The target is RNA 2',3'-cyclic phosphodiesterase from Veronia.

Target sequence: MPRLFFALDLAEKQNLAARKQIVALKAQLSEAGKPVQDNNLHLTLAFLGNVTAQHTSRLRKQANHIKAGIIETNTGELGFFNRSGAIWLGLDPVPDGLSSLARTLQSLSSSITGKDFDQEYIPHITLLRNATVPQLVPLTPLSLTFRRFGLFVSEPDPEQKGARYQCLQHWPLNEGHTGEF

Starting minibinder sequence: MKKEKPKIRLIAHGIDKKEAIKIFKLALKNGADLIKLYFEDEKERKKAEKVLKKETKHLKGFKIIFK

Modelled complex:
């Protein structure tokens, strides 16, 4: 069964220069673990896992009502999730708009699917999986601008180890924040 | 000294004392000048803090943040 998640992807034109540098960083660190495919680089907003077609349809309908603005930020520090062995690139700052969007999508997803989102949300772009701590290098902040978010499905890729991501739907980020004031 | 440069940093999440010591040694060997360690519970954080503060007492230019 495919696994669903809401995310910001790095495919938008305004982020191509930053994406190129993130790919280069990933290559520099790649001895430490299994690199995420270039086309799979993303920032998860809410991971849903296995979801029924009925719940997926409700998620898409409810997400149509979300009003959120453009998200602008920079990449930040290198991070490590010990349990999964993930090496990741963080954000600095983590914008209020990003946190609000993630919280909204997680709340929506919980109300429809019953999934529990009680862990602290740590925005990140995973570079390597099954990794150890790599040889570290100084990082230059990279500017990122997100004008859309999407719902993606992750399926096993029969030709490569790992996953293939497919976008089911995008939504624009062209409004101001709801409930921030 | 020169103008502040980008720091070489590592953030680690979901760890206990044993893993914190392992990650600290690897990060130091691999060039980190700052690590942020987020523990799975406070008991493990306190244990790790005791050990690592003792082991890093003499280190210059390296910082550990315990969370």
């Amino acid at each position: 069964m495919p696994r669903l998640f809401f995310a910001l992807d790095l495919a938008e034109k305004q982020n191509l220069a930053a994406r190129k540098q993130i790919v280069a960083l990933k290559a520099q660190l790649s001895e430490a673990g299994k690199p995420v495919q270039d086309n799979n680089l993303h920032l998860t907003l809410a991971f849903l896992g296995n979801v029924t077609a009925q719940h997926t349809s409700r998620l898409r309908k409810q997400a149509n009502h979300i009003k959120a603005g453009i998200i602008e930020t920079n990449t930040g520090e290198l991070g490590f999730f010990n349990r999964s062995g993930a090496i990741w690139l963080g954000l600095d700052p983590v914008p209020d708009g990003l946190s609000s969007l993630a919280r909204t999508l997680q709340s929506l997803s919980s109300s429809i699917t019953g999934k529990d989102f009680d862990q602290e949300y740590i925005p990140h772009i995973t570079l390597l999986r099954n990794a150890t701590v790599p040889q570290l290098v100084p990082l230059t902040p990279l500017s990122l601008t997100f004008r859309r978010f999407g719902l993606f499905v992750s399926e096993p890729d029969p030709e490569q180890k790992g996953a293939r991501y497919q976008c089911l739907q995008h939504w624009p980020l062209n409004e101001g924040h709801t409930g921030e004031f | 000294m020169k103008k502040e440069k980008p720091k070489i940093r590592l953030i680690a999440h979901g760890i206990d004392k044993k893993e914190a010591i392992k990650i600290f040694k690897l990060a130091l060997k691999n060039g980190a000048d700052l690590i942020k360690l987020y523990f799975e519970d406070e008991k493990e954080r306190k244990k790790a803090e005791k050990v690592l503060k003792k082991e890093t007492k003499h280190l210059k230019g390296f910082k550990i943040i315990f969370k």

All structures and binding effects described here are computed predictions, plausible but not measured.

## Mutant 1: positions 8 and 30

Swapping I8->S and N30->L in the starting binder is predicted to impair binding severely. Binder I8, on the first strand, lies against target L136, V137 and P138, while N30, on the first helix, hydrogen-bonds to the target backbone at V133, P134 and L136. Serine offers little nonpolar surface and leucine has no polar side-chain atoms, so either could be responsible. The mutant cannot be placed reliably on the target, and the starting design remains the current lead.

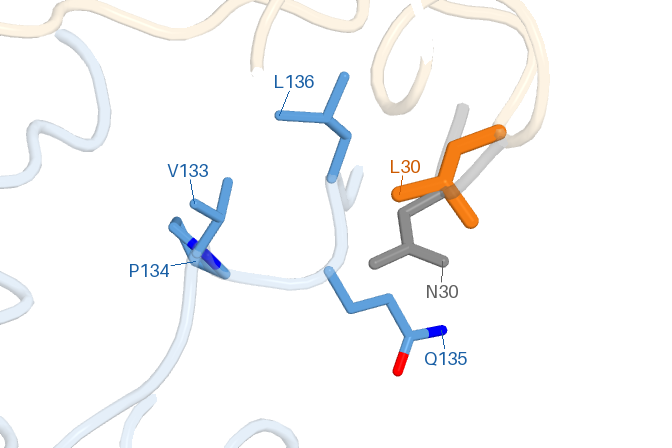
N30->L beside target V133, P134, Q135 and L136, with the old side chain in gray, the new one in orange and target residues in blue. Here and below, any dashes link polar atoms that lie close in one sampled model; some don't hold up in repeat predictions, and the text doesn't count them.

## Mutant 2: positions 30 and 32

With N30->S and A32->I, the modelled interaction gets much weaker, and the binding geometry is again uncertain. Serine can form hydrogen bonds but may be too short to reach the target backbone as asparagine does. Binder A32, in a loop, only grazes target L136, and a branched isoleucine could crowd that spot.

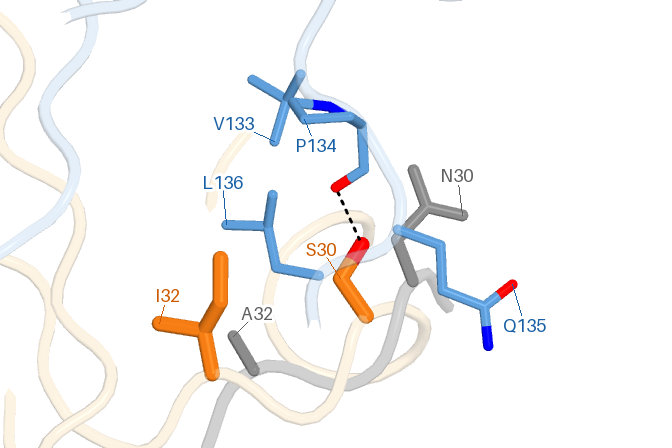
N30->S and A32->I near target V133, P134, Q135 and L136.

## Mutant 3: positions 10 and 19

The pair L10->S and E19->D brings a large predicted loss. In the current lead, binder L10 rests on target L78, G79 and V133, and E19 hydrogen-bonds to target N82. No dependable arrangement emerges for the mutant. Serine probably leaves the nonpolar patch poorly covered, although the shorter reach of aspartate may also matter.

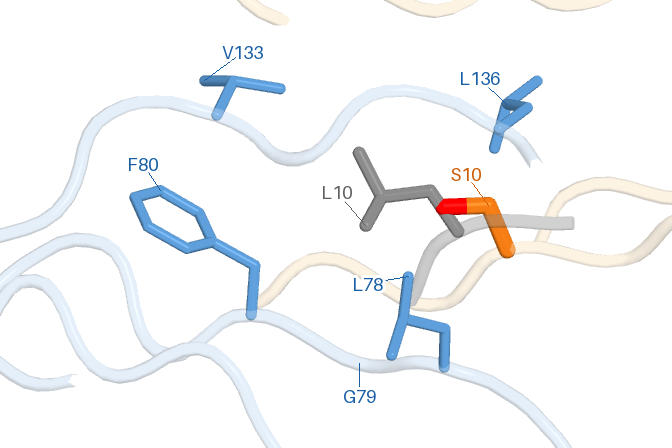
L10->S among target L78, G79, F80, V133 and L136.

## Mutant 4: positions 10 and 19

Combining L10->I with E19->H underperforms in silico. Binder H19 keeps a hydrogen bond to target N82 and adds one to the backbone of T132. I10, however, leaves target L78, G79 and V133 for P134 and L136, and neighboring binder I11 loses its backbone hydrogen bond to target L78. That bond helps pair the binder's first strand with a target strand, so a disturbed pairing may outweigh the new contacts.

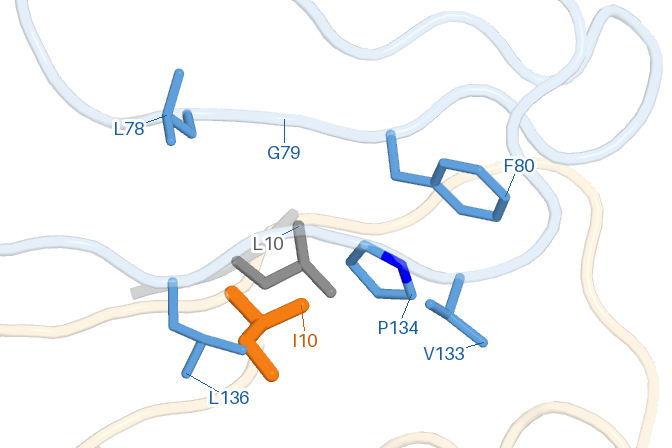
L10->I with target L78, G79, F80, V133, P134 and L136.

## Mutant 5: positions 8 and 19

Together, I8->W and E19->Q are predicted to be deleterious. Tryptophan may be too bulky for the place binder I8 occupies against target L136, V137 and P138. Glutamine removes the charge at position 19 but could in principle still bond to target N82. The model settles on no clear placement, so these readings are tentative.

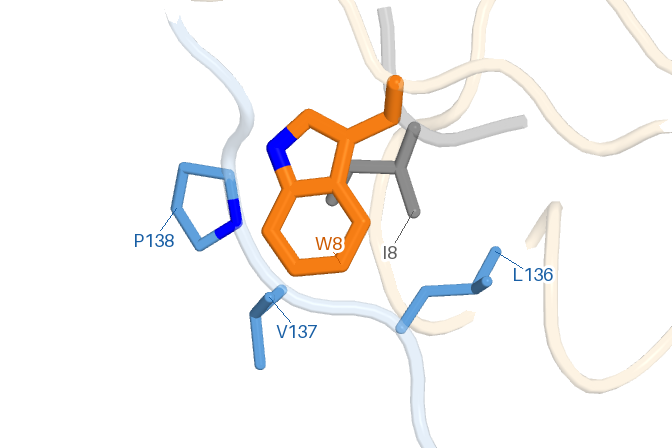
I8->W next to target L136, V137 and P138.

## Mutant 6: positions 32 and 36

The modelled interaction gets weaker with A32->G and K36->L. Binder K36, on the second strand, forms a salt bridge with target E77 that leucine cannot make. Glycine at 32 removes the methyl group near target L136 and may loosen the loop. Either could contribute, but the mutant's position on the target is too uncertain to show new contacts.

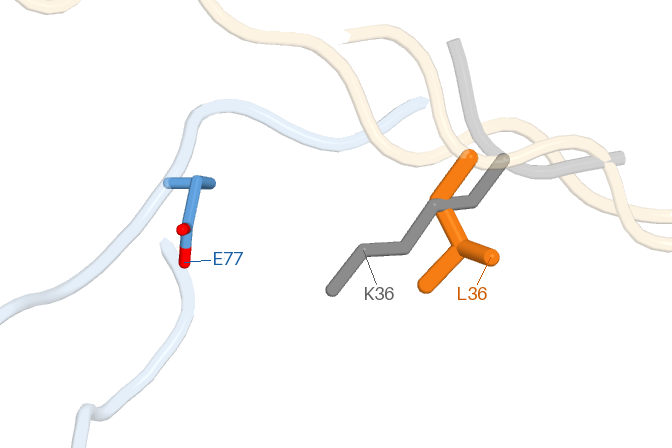
K36->L opposite target E77.

## Mutant 7: positions 14 and 34

Introducing G14->D and L34->A yields a large predicted gain. Binder G14, in the loop after the first strand, makes only glancing contact with target N82. D14 forms a backbone hydrogen bond to that residue and lies against target R83, whose positive charge suits an aspartate.

Binder L34 only brushes target E77, and A34 has no lasting contact with the target. A better-anchored loop is the more visible explanation, but an effect of alanine on the binder's own fold cannot be excluded. This mutant becomes the current lead, and both swaps carry forward.

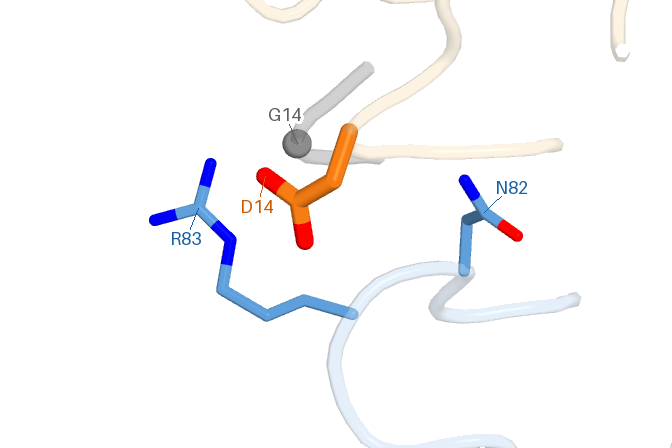
G14->D beside target N82 and R83.

## Mutant 8: positions 11 and 13

A mutant adding I11->T and H13->Y outperforms the current lead in silico. Binder I11 presses against target E77 and W88, whereas T11 hydrogen-bonds to E77 and preserves the backbone pairing with target L78 and F80. Threonine keeps the branched shape that favors strands while offering a hydroxyl to the acidic neighbor.

Binder Y13, like the histidine, pairs with the backbone of target F80 and N82 and sits against F81, W88 and I122. Its larger ring may cover this largely aromatic patch better. Binder L10 also regains contact with target V133. The two swaps cannot be credited separately, and both enter the current lead.

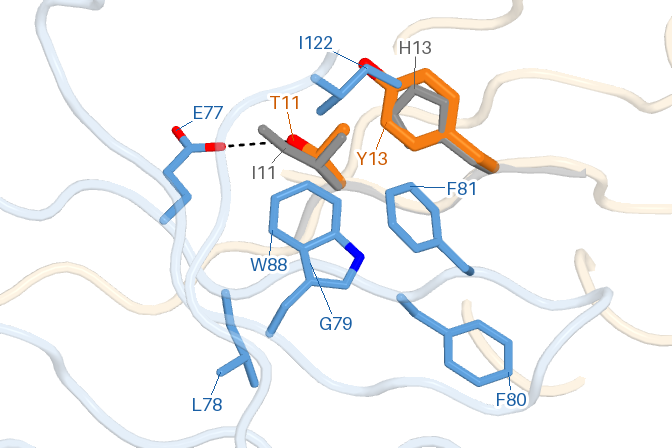
H13->Y and I11->T along target E77, L78, G79, F80, F81, W88 and I122.

## Mutant 9: positions 13 and 14

Y13->R with D14->E is predicted to impair binding. Binder R13 gains a salt bridge to target E120 but loses contact with W88. In the current lead, D14 forms a salt bridge with target R83, while the longer E14 bonds to that residue's backbone instead. Binder A12 and I15 also slip off target F80. The new charge pair apparently does not repay these losses.

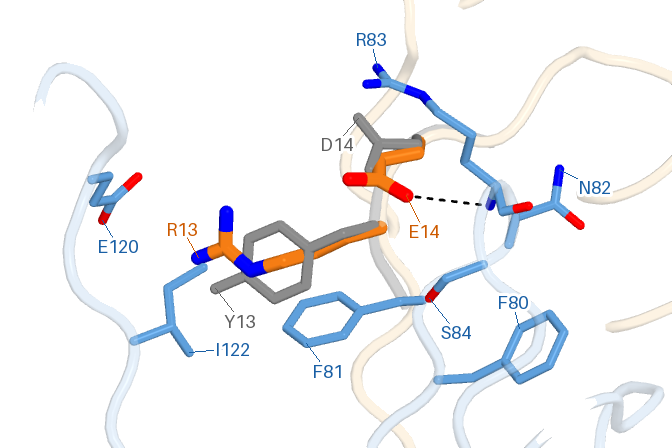
Y13->R and D14->E near target F80, F81, N82, R83, E120 and I122.

## Mutant 10: positions 4 and 10

The swaps E4->N and L10->F are predicted to be neutral. Binder position 4 makes no persistent target contact in either form. F10 retains leucine's contacts with target L78, G79, V133 and L136 and adds F80, suggesting that the patch has room for a ring. Meanwhile, binder R9 trades its salt bridge with target E77 for one with D92. The current lead is unchanged.

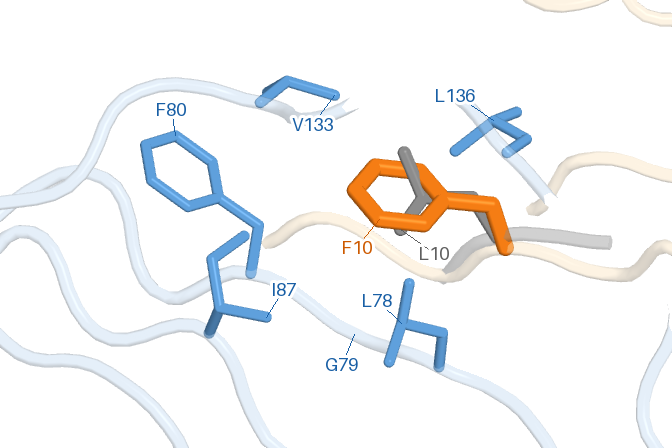
L10->F among target L78, G79, F80, I87, V133 and L136.

## Mutant 11: positions 10 and 23

Pairing L10->M with I23->W makes the modelled interaction much weaker. Binder M10 gives up target V133 and picks up F80 and P134. On the helix, I23 touches target V133, while W23 spreads over F80, V133 and P134. Binder I15 loses target F80, and N30 no longer rests on target Q135. The two new side chains may compete for the same surface and displace the helix.

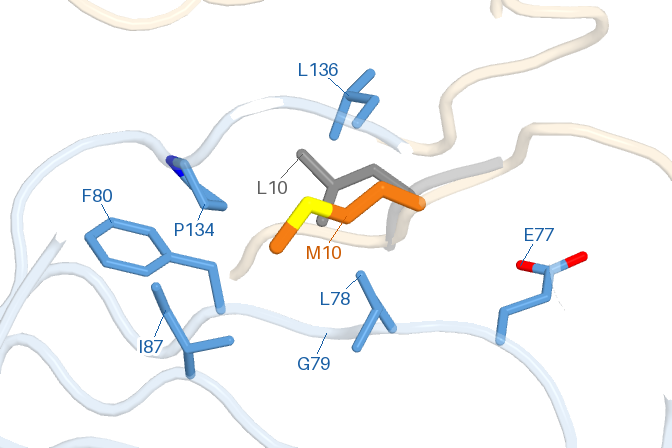
L10->M with target E77, L78, G79, F80, I87, P134 and L136.

## Mutant 12: positions 14 and 32

A large predicted loss follows from D14->Q and A32->L. Binder Q14 still bonds to target N82 and touches R83, but cannot form the salt bridge. L32 now presses on target L136, which alanine scarcely reaches.

Nearby, binder P6 loses target P138, I8 loses target V137, and K7 loses its backbone hydrogen bond to target L139. The extra bulk at 32 may pry away the start of the first strand, though the swap at 14 could share the blame.

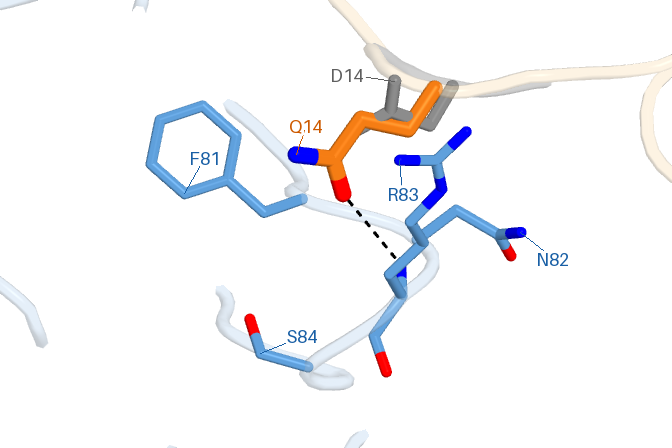
D14->Q beside target F81, N82, R83 and S84.

## Mutant 13: positions 7 and 12

With K7->F and A12->M, the modelled interaction stays about as strong. Binder F7 keeps the backbone bond to target L139 and lays its ring against G76, L139, T140 and P141. M12 reaches target V133 as well as F80, which alanine already touches. Possibly offsetting this, binder P6 leaves target P138, L10 leaves target V133, and R9 loses its salt bridge to target E77. Neither swap is kept.

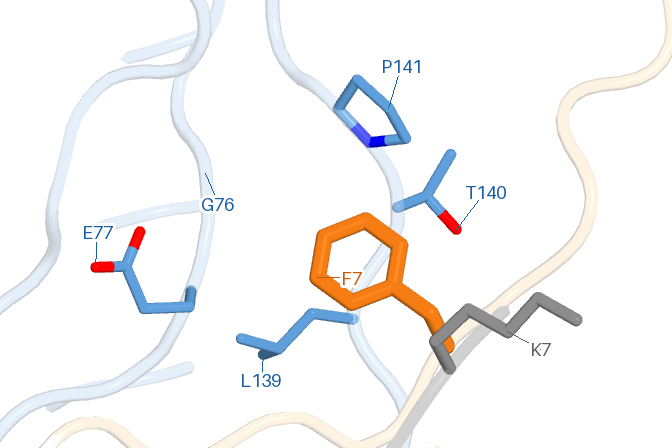
K7->F against target G76, E77, L139, T140 and P141.

## Mutant 14: positions 13 and 16

The mutant carrying Y13->I and D16->N underperforms badly in silico. Binder I13 keeps tyrosine's backbone bonds and still touches target F81, W88 and I122, and position 16 stays clear of the target, so these contacts do not explain the drop.

Elsewhere, binder A12 and I15 lose target F80 and K7 loses its bond to target L139, although binder E19 and E40 gain salt bridges to target R83. A branched side chain may seat the strand less well than a flat ring.

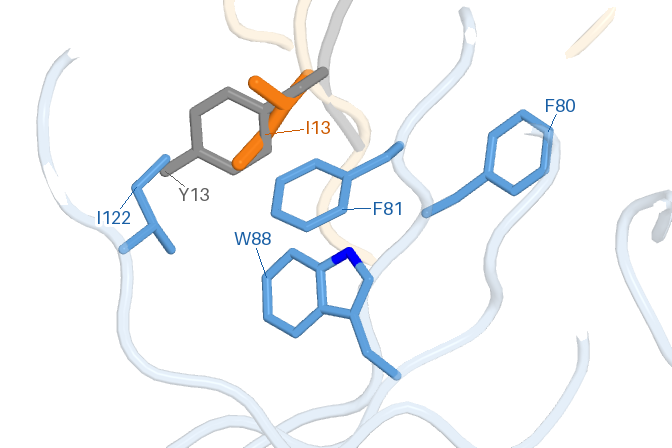
Y13->I with target F80, F81, W88 and I122.

## Mutant 15: positions 8 and 10

I8->V alongside L10->M is predicted to be deleterious. Binder V8 meets the same target residues as isoleucine, L136, V137 and P138. M10 abandons target G79 and V133 and touches P134, while binder R9 loses its salt bridge to target E77. A shift toward P134 also accompanies the losses in mutants 4 and 11, which hints that isoleucine and methionine sit less well here than leucine or phenylalanine.

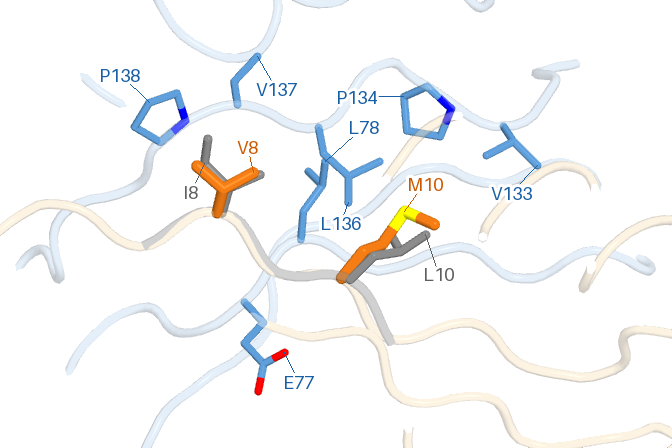
L10->M and I8->V near target E77, L78, V133, P134, L136, V137 and P138.

## Mutant 16: positions 14 and 19

D14->T plus E19->M produces no clear predicted gain or loss. Binder T14 keeps the backbone bond to target N82 and the contact with R83, without a salt bridge. M19 lies on target F80, as glutamate does in the current lead, and also reaches N82.

The salt bridge at 14 thus seems dispensable, unless methionine compensates for it. Short side chains may simply suit this loop better than glutamate or glutamine. The current lead stays in place.

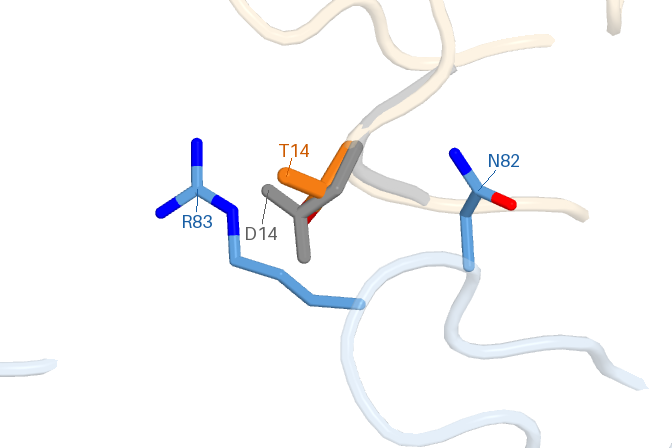
D14->T beside target N82 and R83.

## Mutant 17: positions 13 and 19

Swapping Y13->M and E19->N results in a predicted loss. Binder M13 preserves the backbone pairing and touches target F81 and I122, but not W88. N19 hydrogen-bonds to target N82 instead of resting on F80. As with arginine and isoleucine at 13, binder A12 and I15 come away from target F80, suggesting that the ring helps position its neighbors.

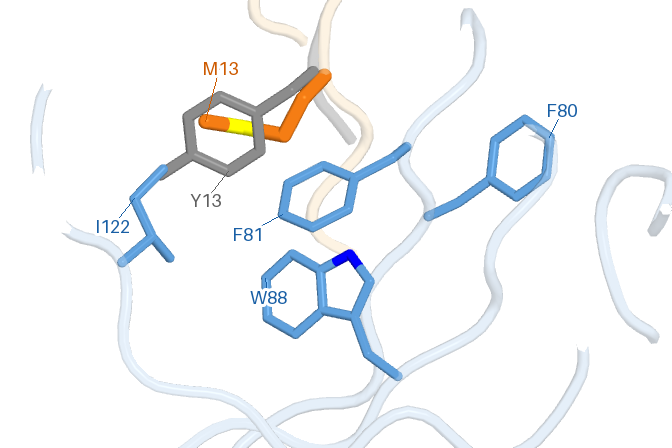
Y13->M with target F80, F81, W88 and I122.

## What the predictions favor

The best design overall is mutant 8, which carries I11->T, H13->Y, G14->D and L34->A. It far outperforms the starting binder in silico, and its interface is modelled with confidence.

Final sequence: MKKEKPKIRLTAYDIDKKEAIKIFKLALKNGADAIKLYFEDEKERKKAEKVLKKETKHLKGFKIIFK

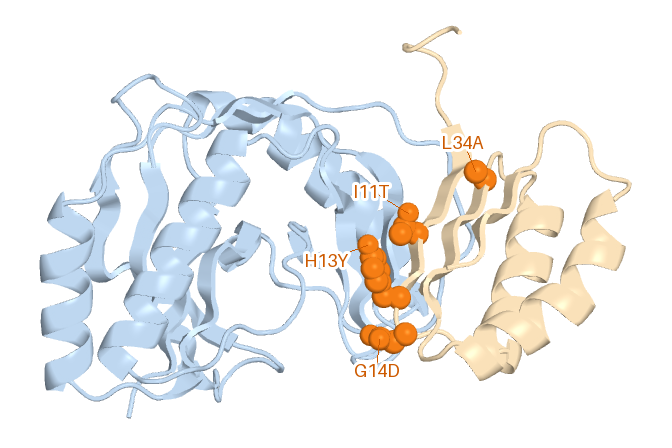
The final complex, with the target in pale blue, the binder in pale orange and side chains that differ from the start as orange spheres.

The predictions favor a binder whose first strand pairs with the target backbone, through position 7 at L139 and positions 11 and 13 at L78, F80 and N82. Along that strand, they favor isoleucine at 8 against target L136 to P138, leucine or phenylalanine at 10 over target L78, G79 and V133, threonine at 11 facing target E77, and an aromatic ring at 13 against target F81, W88 and I122. Position 14 appears to suit a short polar residue, aspartate or threonine, beside target N82 and R83.

The best design also keeps I23 and L26 on target V133, N30 bonded to the backbone of target L136, and alanine at 32. Since all swaps come in pairs, individual preferences remain inferences. The likely things to avoid are serine at 8 or 10, tryptophan at 8 or 23, loss of the ring at 13, replacement of N30 or K36, and added bulk at 32. Extra contacts alone bring no dependable predicted gain, particularly when the first strand loses its own hold on the target.